# Shaping a nanobody against a sigma-70 region 2 protein

The target is an RNA polymerase sigma-70 region 2 domain-containing protein from a Clostridiaceae bacterium, possibly just one domain of it.

Target sequence: MNEREGQLLKMARNGNVKAFEELTAPHQRIVYNYLLLNCADEYEACRLSQDVFVRVFEMLISDAVDGDLFTCIYRTADEVRRQKAGASRMIS

Starting nanobody: DVQLQASGGGSVQAGGSLRLSCVASQNISLLPGIGWYRQVPGSQRERVALITRTIIIAAGSVEGRFTISRDNAKNSIYLQMNNLKPEDSAVYYCRAKSGGTYWGQGTQVTVSS

Here is the predicted structure of the unmutated complex.
């Protein structure tokens, strides 16, 4: 991790949303596209993607991220995808 | 600066239940996260359960057996511990995150087989 990323992580852990957004920016489109595969439209995919990053941010500021932050992002994205898939199956 | 008072520990046989309580000196609805940690001698404190503004997180080892809840009117969180196992024996700490990290005093939980 380079010095800038280390500074952004420290700021994000202290509740700085802009630092968190800058730190996670390279991953946001990837998560969005991953979720879109299970969504009816882009609005739903955008909402679920926001939910992923809100969950990750809340975990980060509460010292609840186990291991690497970016691994946490993708695990959380998969959880959100599975919950969406499970909810659809139960409704049908 | 957050002061936390944890209570409700004790001794029970395996399969029993206990309920831990933690009262905060500040409005807990304003805290980014508050929860329970536990420690056995010689180990680091481990997260048991956490409530944030948006989610509840529980450790895999206690999932389905422990339930964290919040009562904003009483400025308190609770940990309902069911189907207790000897490996749940530890000192349990309430922790709040509010810029800094704040710990309550521990409450001992002892589960005998």
């Amino acid at each position: 991790m380079n010095e800038r990323e280390g500074q952004l992580l420290k700021m994000a852990r202290n509740g700085n949303v802009k630092a968190f957004e800058e730190l996670t920016a390279p991953h946001q489109r990837i998560v969005y596209n991953y979720l879109l595969l299970n969504c009816a439209d882009e609005y739903e995919a955008c909402r679920l993607s926001q939910d992923v990053f809100v969950r990750v941010f809340e975990m980060l500021i509460s010292d609840a991220v186990d291991g690497d932050l970016f691994t946490c992002i993708y695990r959380t994205a998969d959880e959100v995808r599975r919950q969406k898939a499970g909810a659809s199956r139960m409704i049908s | 600066d957050v002061q936390l008072q944890a209570s409700g520990g004790g001794s029970v046989q395996a399969g029993g239940s206990l309920r831990l309580s933690c009262v905060a000196s500040q409005n807990i609805s304003l805290l980014p996260g508050i929860g329970w940690y536990r420690q056995v001698p010689g180990s680091q404190r481990e997260r048991v359960a956490l409530i944030t503004r948006t989610i509840i997180i529980a450790a895999g080892s206690v999932e389905g057996r422990f339930t964290i809840s919040r009562d904003n009117a009483k400025n308190s969180i609770y940990l309902q511990m069911n189907n207790l196992k000897p490996e749940d024996s530890a000192v349990y700490y309430c922790r709040a995150k509010s810029g800094g990290t704040y710990w309550g005093q521990g409450t001992q939980v002892t589960v005998s087989s």

The site on the target comprises helical residues R13, N14, V54, R55, E58, M59, I61 and S62, with loop residues G15, D63, A64 and D66. Numbering runs sequentially along each chain, without an antibody scheme.

Every structure and effect described here is a computed prediction, untested by experiment. Each step mutates the binder and compares it with the template, the best design so far. Initially that is the starting nanobody, which the model cannot place confidently on the target.

## CDR3 and CDR1

Q: With no reliable contacts yet assigned to binder R95, what does R95G in CDR3 do?

A: It scores below the template. The placement stays uncertain, so contacts cannot explain the drop.

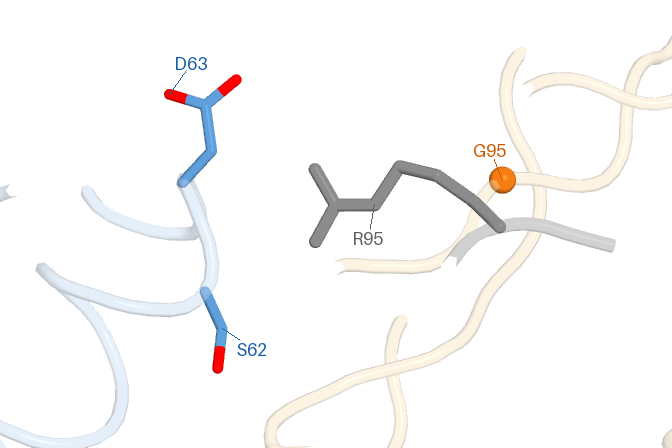
R95G near target S62 and D63, with the old side chain gray, the new one orange and target residues blue. The close-ups each come from a single predicted structure, whose polar contacts are dashed; the text goes by what most predictions agree on, which may be fewer bonds.

Q: Binder G99, also in CDR3, has no established partners either. How does G99T fare?

A: It is predicted to be harmless, but brings no gain. The complex remains unsettled, and glycine stays.

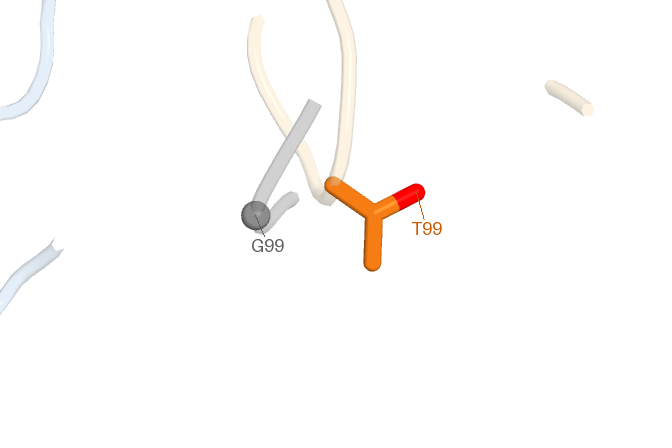
G99T, with no target residue near enough to draw.

Q: What about P32W, at a CDR1 proline whose contacts are likewise unknown?

A: It scores far above the template and is carried forward. A confident arrangement emerges, with binder W32 lying against target N14, G15 and I61 and forming a backbone hydrogen bond to target S62. The broad indole probably anchors the loop, covering surface that proline cannot reach.

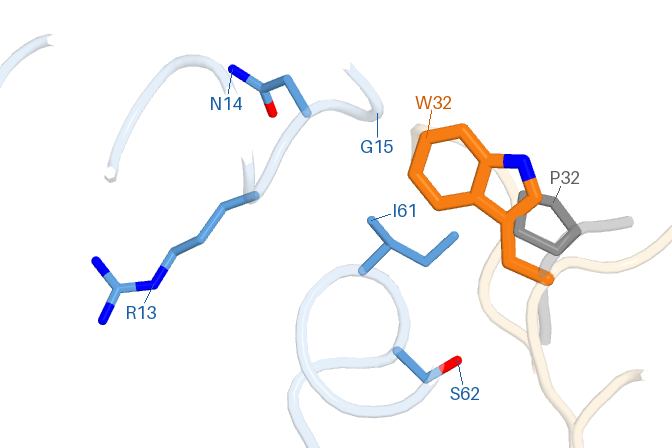
P32W with target R13, N14, G15, I61 and S62.

## CDR2 and the helix it faces

Q: Binder L50 only grazes target S62 and A64. What follows from L50K?

A: A large harmful effect is predicted, and the model no longer places the binder reliably. The site may be too enclosed for a charge, which is costly to strip of water.

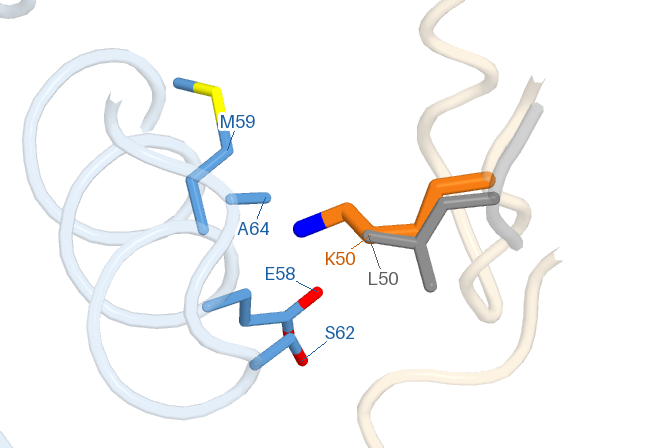
L50K overlaid on the template's pose, with target E58, M59, S62 and A64.

Q: And L50Q, which puts a neutral amide in place of that lightly touching leucine?

A: This variant scores below the template. Binder Q50 hydrogen-bonds to target S62, including its backbone, but binder W32 loses its bond to the same serine. New hydrogen bonds apparently do not make up for that loss and for leucine's nonpolar fit.

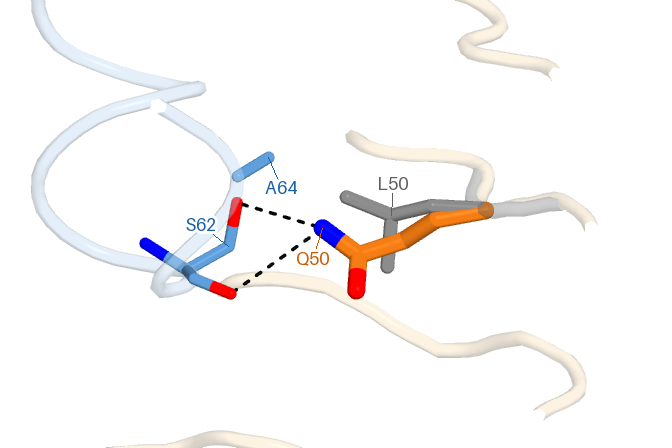
L50Q beside target S62 and A64.

Q: Binder R53 brushes target E58. What happens with R53H?

A: The two designs score about level, so arginine stays. Histidine makes the same faint contact, suggesting that a full positive charge matters little here.

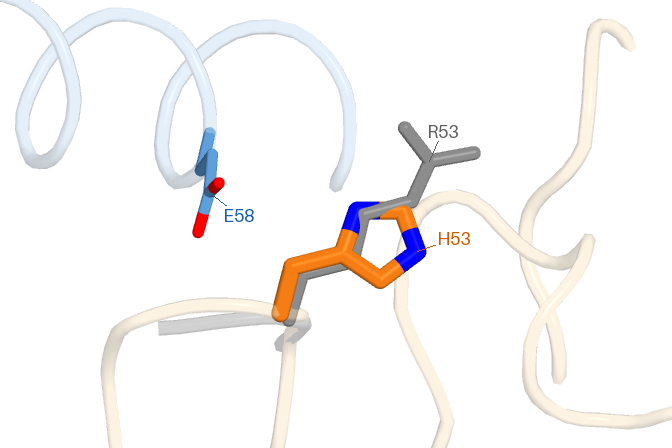
R53H beside target E58.

Q: How does R53P alter that marginal contact with target E58?

A: It is predicted to be harmful. Proline packs against the glutamate, and binder K97 gains a hydrogen bond to the backbone of target I61. However, binder W32 loses both its contact with target N14 and its bond to target S62. Proline's constrained backbone may shift the whole binder.

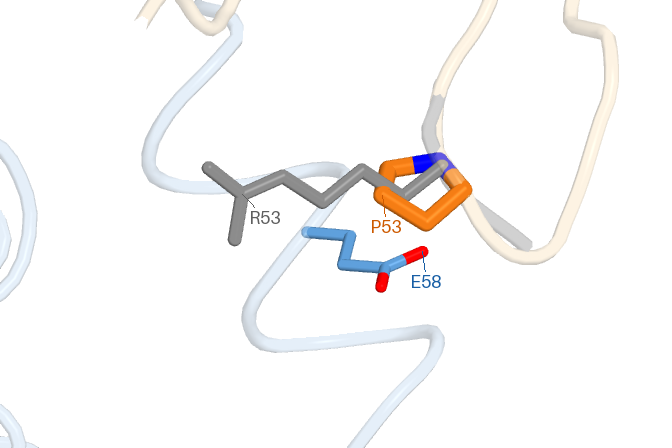
R53P beside target E58.

Q: Binder T54 rests against target E58 and hydrogen-bonds to it through both backbone and side chain. What does T54H bring?

A: It scores above the template and takes its place. Binder H54 keeps those interactions and also reaches target V54. The imidazole seems to preserve threonine's polar role while adding a flat packing surface.

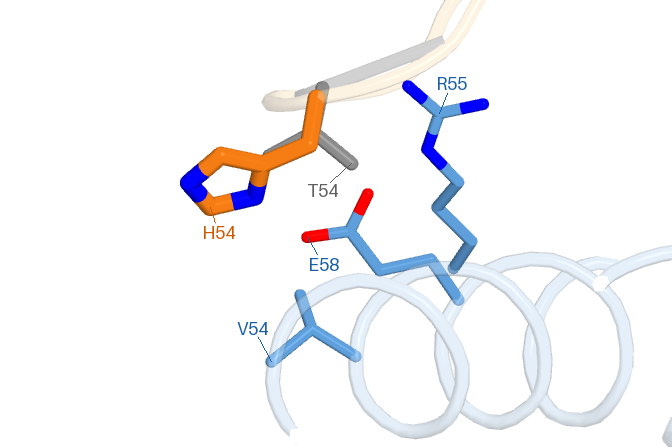
T54H with target V54, R55 and E58.

Q: In this template, binder R53 still has little contact with target E58. What does R53G do?

A: The variant falls far below the template. Glycine also just skims the glutamate, but binder T52 loses its hydrogen bond and packing there, and binder H54 leaves target V54. New contacts, from binder T52 to target S62 and binder K97 to the target I61 backbone, do not compensate. Since histidine is tolerated while proline and glycine are not, position 53 probably helps set the loop's shape.

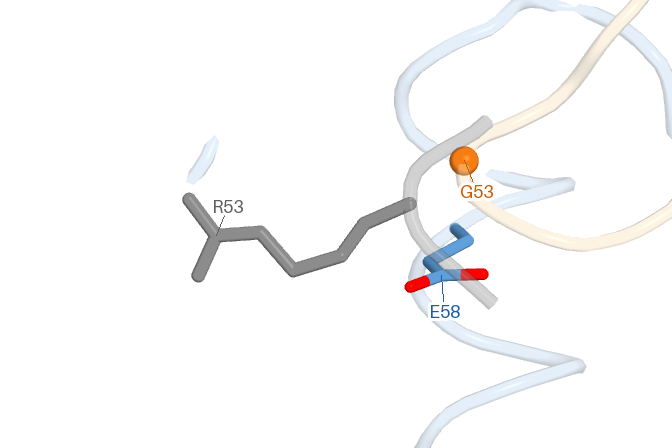
R53G beside target E58.

Q: Binder I55 nestles against target R55 and M59. How does I55V, one carbon smaller, compare?

A: The mutation is predicted to be helpful and joins the template. Valine keeps both partners, so the contacts alone do not explain the gain. A compact branched side chain may simply fit more comfortably.

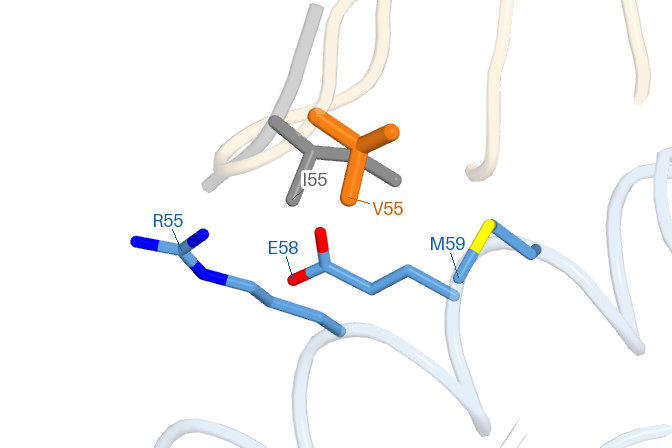
I55V with target R55, E58 and M59.

## Positions in CDR2, CDR1 and CDR3

Q: Binder A58, in CDR2, has no lasting contact with the target. What is the effect of A58Y?

A: It scores much like the template and is not kept. Tyrosine finds no steady partner either, so its ring presumably adds nothing to the interface.

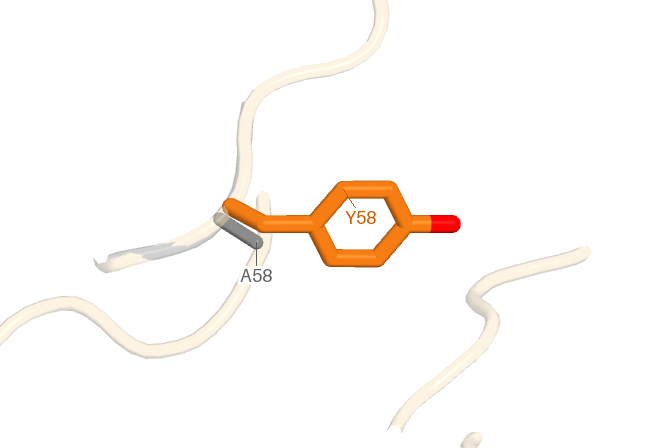
A58Y, with no target residue close enough to show.

Q: Binder S29, in CDR1, is also clear of the target. What about S29L?

A: It is predicted to be harmless, without improving anything, and serine remains. Leucine stays out of contact too, likely leaving its nonpolar surface unused.

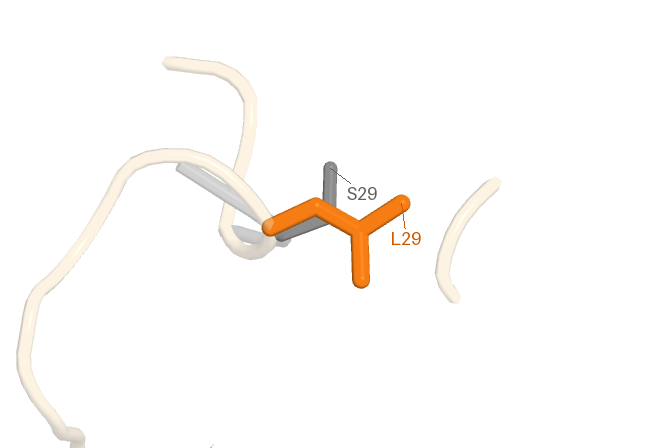
S29L, with no target residue within drawing range.

Q: Binder R95 now forms a salt bridge with target D63 and a hydrogen bond to the target S62 backbone. How does R95K fare?

A: The result is roughly a tie, and arginine is retained. Lysine keeps the salt bridge but not the hydrogen bond. Meanwhile, binder K97 gains packing against target D63, and binder I57 slips off target M59. Positive charge may be what counts, which fits the glycine result, although that step lacks a reliable structure.

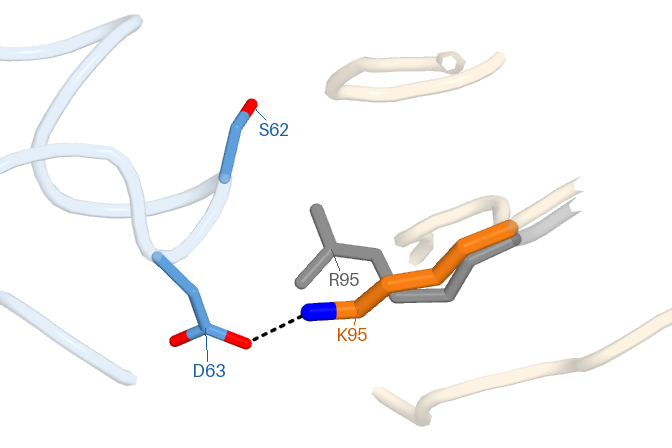
R95K beside target S62 and D63.

## Around target M59, S62 and D63

Q: Binder L50 now sits against target S62. What comes of L50F?

A: Phenylalanine scores below leucine. It touches both target S62 and A64, so lost contacts are not the explanation. Taken with lysine and glutamine, this suggests a preference for a nonpolar side chain of moderate size.

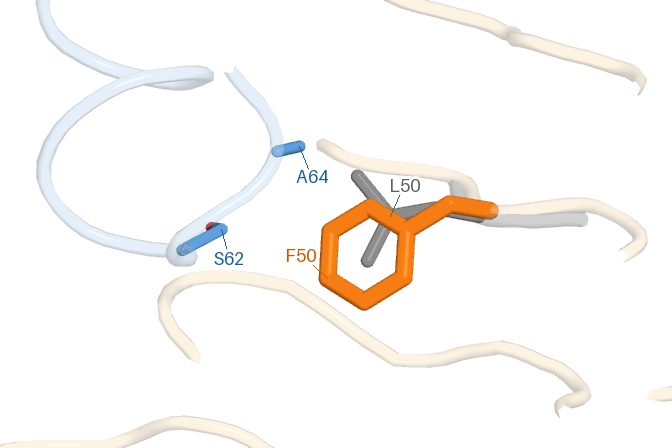
L50F beside target S62 and A64.

Q: Binder V55 contacts target R55 and M59. What does V55M do?

A: A harmful effect is predicted. Methionine keeps both partners, but binder L50 loses its packing against target S62. Valine outperforms both isoleucine and methionine, so extra length here may push the surfaces out of register.

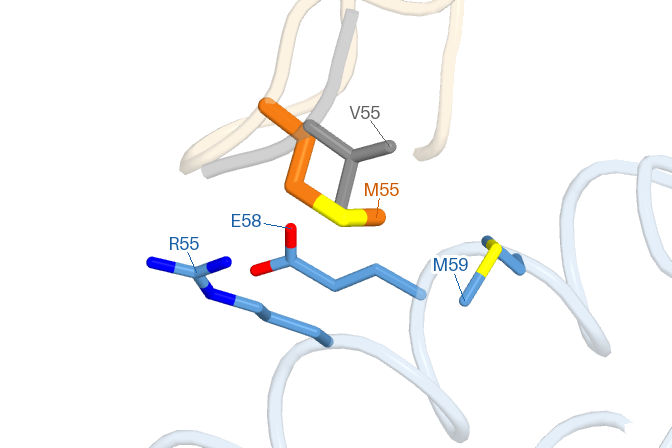
V55M with target R55, E58 and M59.

Q: Binder K97 lies against target S62 and forms a salt bridge with target D63. What about K97N?

A: It scores below the template. Asparagine still touches the serine, but being shorter and neutral it cannot form the salt bridge, which is the likely cost.

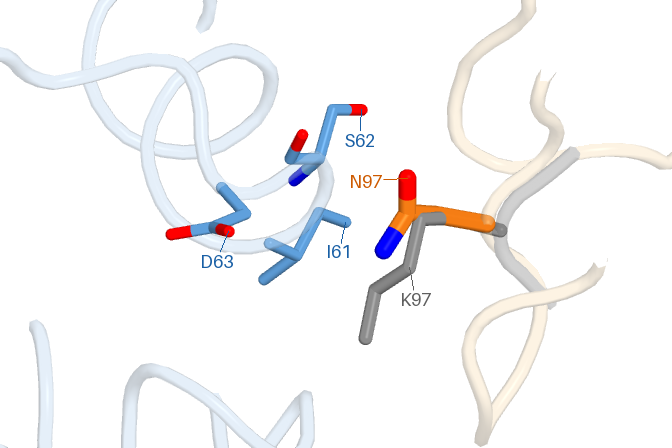
K97N with target I61, S62 and D63.

Q: Binder I57 packs against target M59. What follows from I57K?

A: It is predicted to be strongly harmful. Lysine leaves the methionine for a salt bridge with target E79, and binder L50 picks up target A64. Binder W32, though, loses target N14 and G15 and its bond to target S62. The new charge pair may draw the binder away from its anchor.

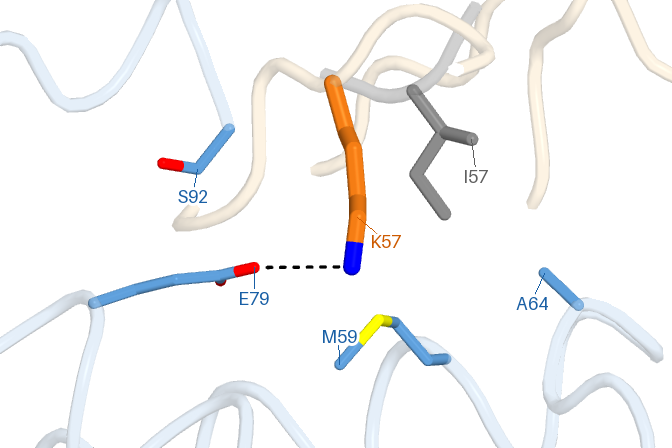
I57K with target M59, A64, E79 and S92.

## The assembled interface

The best design overall carries P32W/T54H/I55V. It scores far above the starting nanobody, and its interface is predicted with confidence.

Final nanobody: DVQLQASGGGSVQAGGSLRLSCVASQNISLLWGIGWYRQVPGSQRERVALITRHVIIAAGSVEGRFTISRDNAKNSIYLQMNNLKPEDSAVYYCRAKSGGTYWGQGTQVTVSS

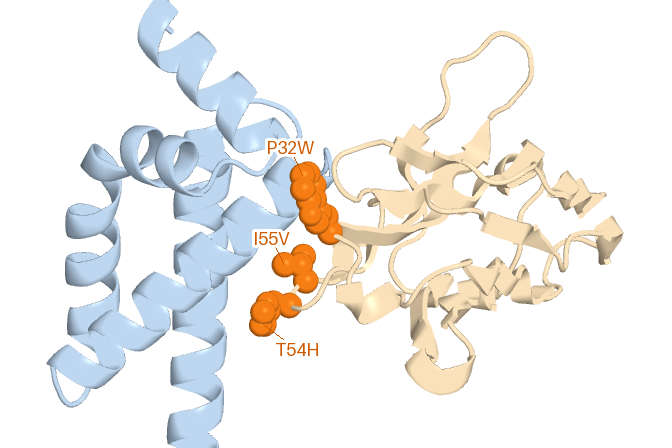
The final complex, with the target pale blue, the binder pale orange and side chains that differ from the start as orange spheres.

The predictions favor a large aromatic anchor at binder position 32, covering target N14, G15 and I61 while its backbone bonds to target S62. Along the helix, they favor binder T52 and H54 as hydrogen-bond partners for target E58, with the histidine also covering target V54. Nonpolar packing comes from a small valine at binder 55 against target R55 and M59, isoleucine at 57 against target M59, and leucine at 50 against target S62.

The target's acidic loop is best met with positive charge: arginine or lysine at binder 95 and lysine at 97, both facing target D63. Framework R47 of the binder, never mutated here, bonds to the target D63 backbone, touches target A64 and forms a salt bridge with target D66.

The predictions argue against lysine at binder 50 or 57, glutamine or phenylalanine at 50, longer side chains at 55, and glycine or proline at 53. They also disfavor giving up the charge at 95 or 97. Above all, they favor keeping the W32 anchor intact, since no new contact that comes at its expense improves the design.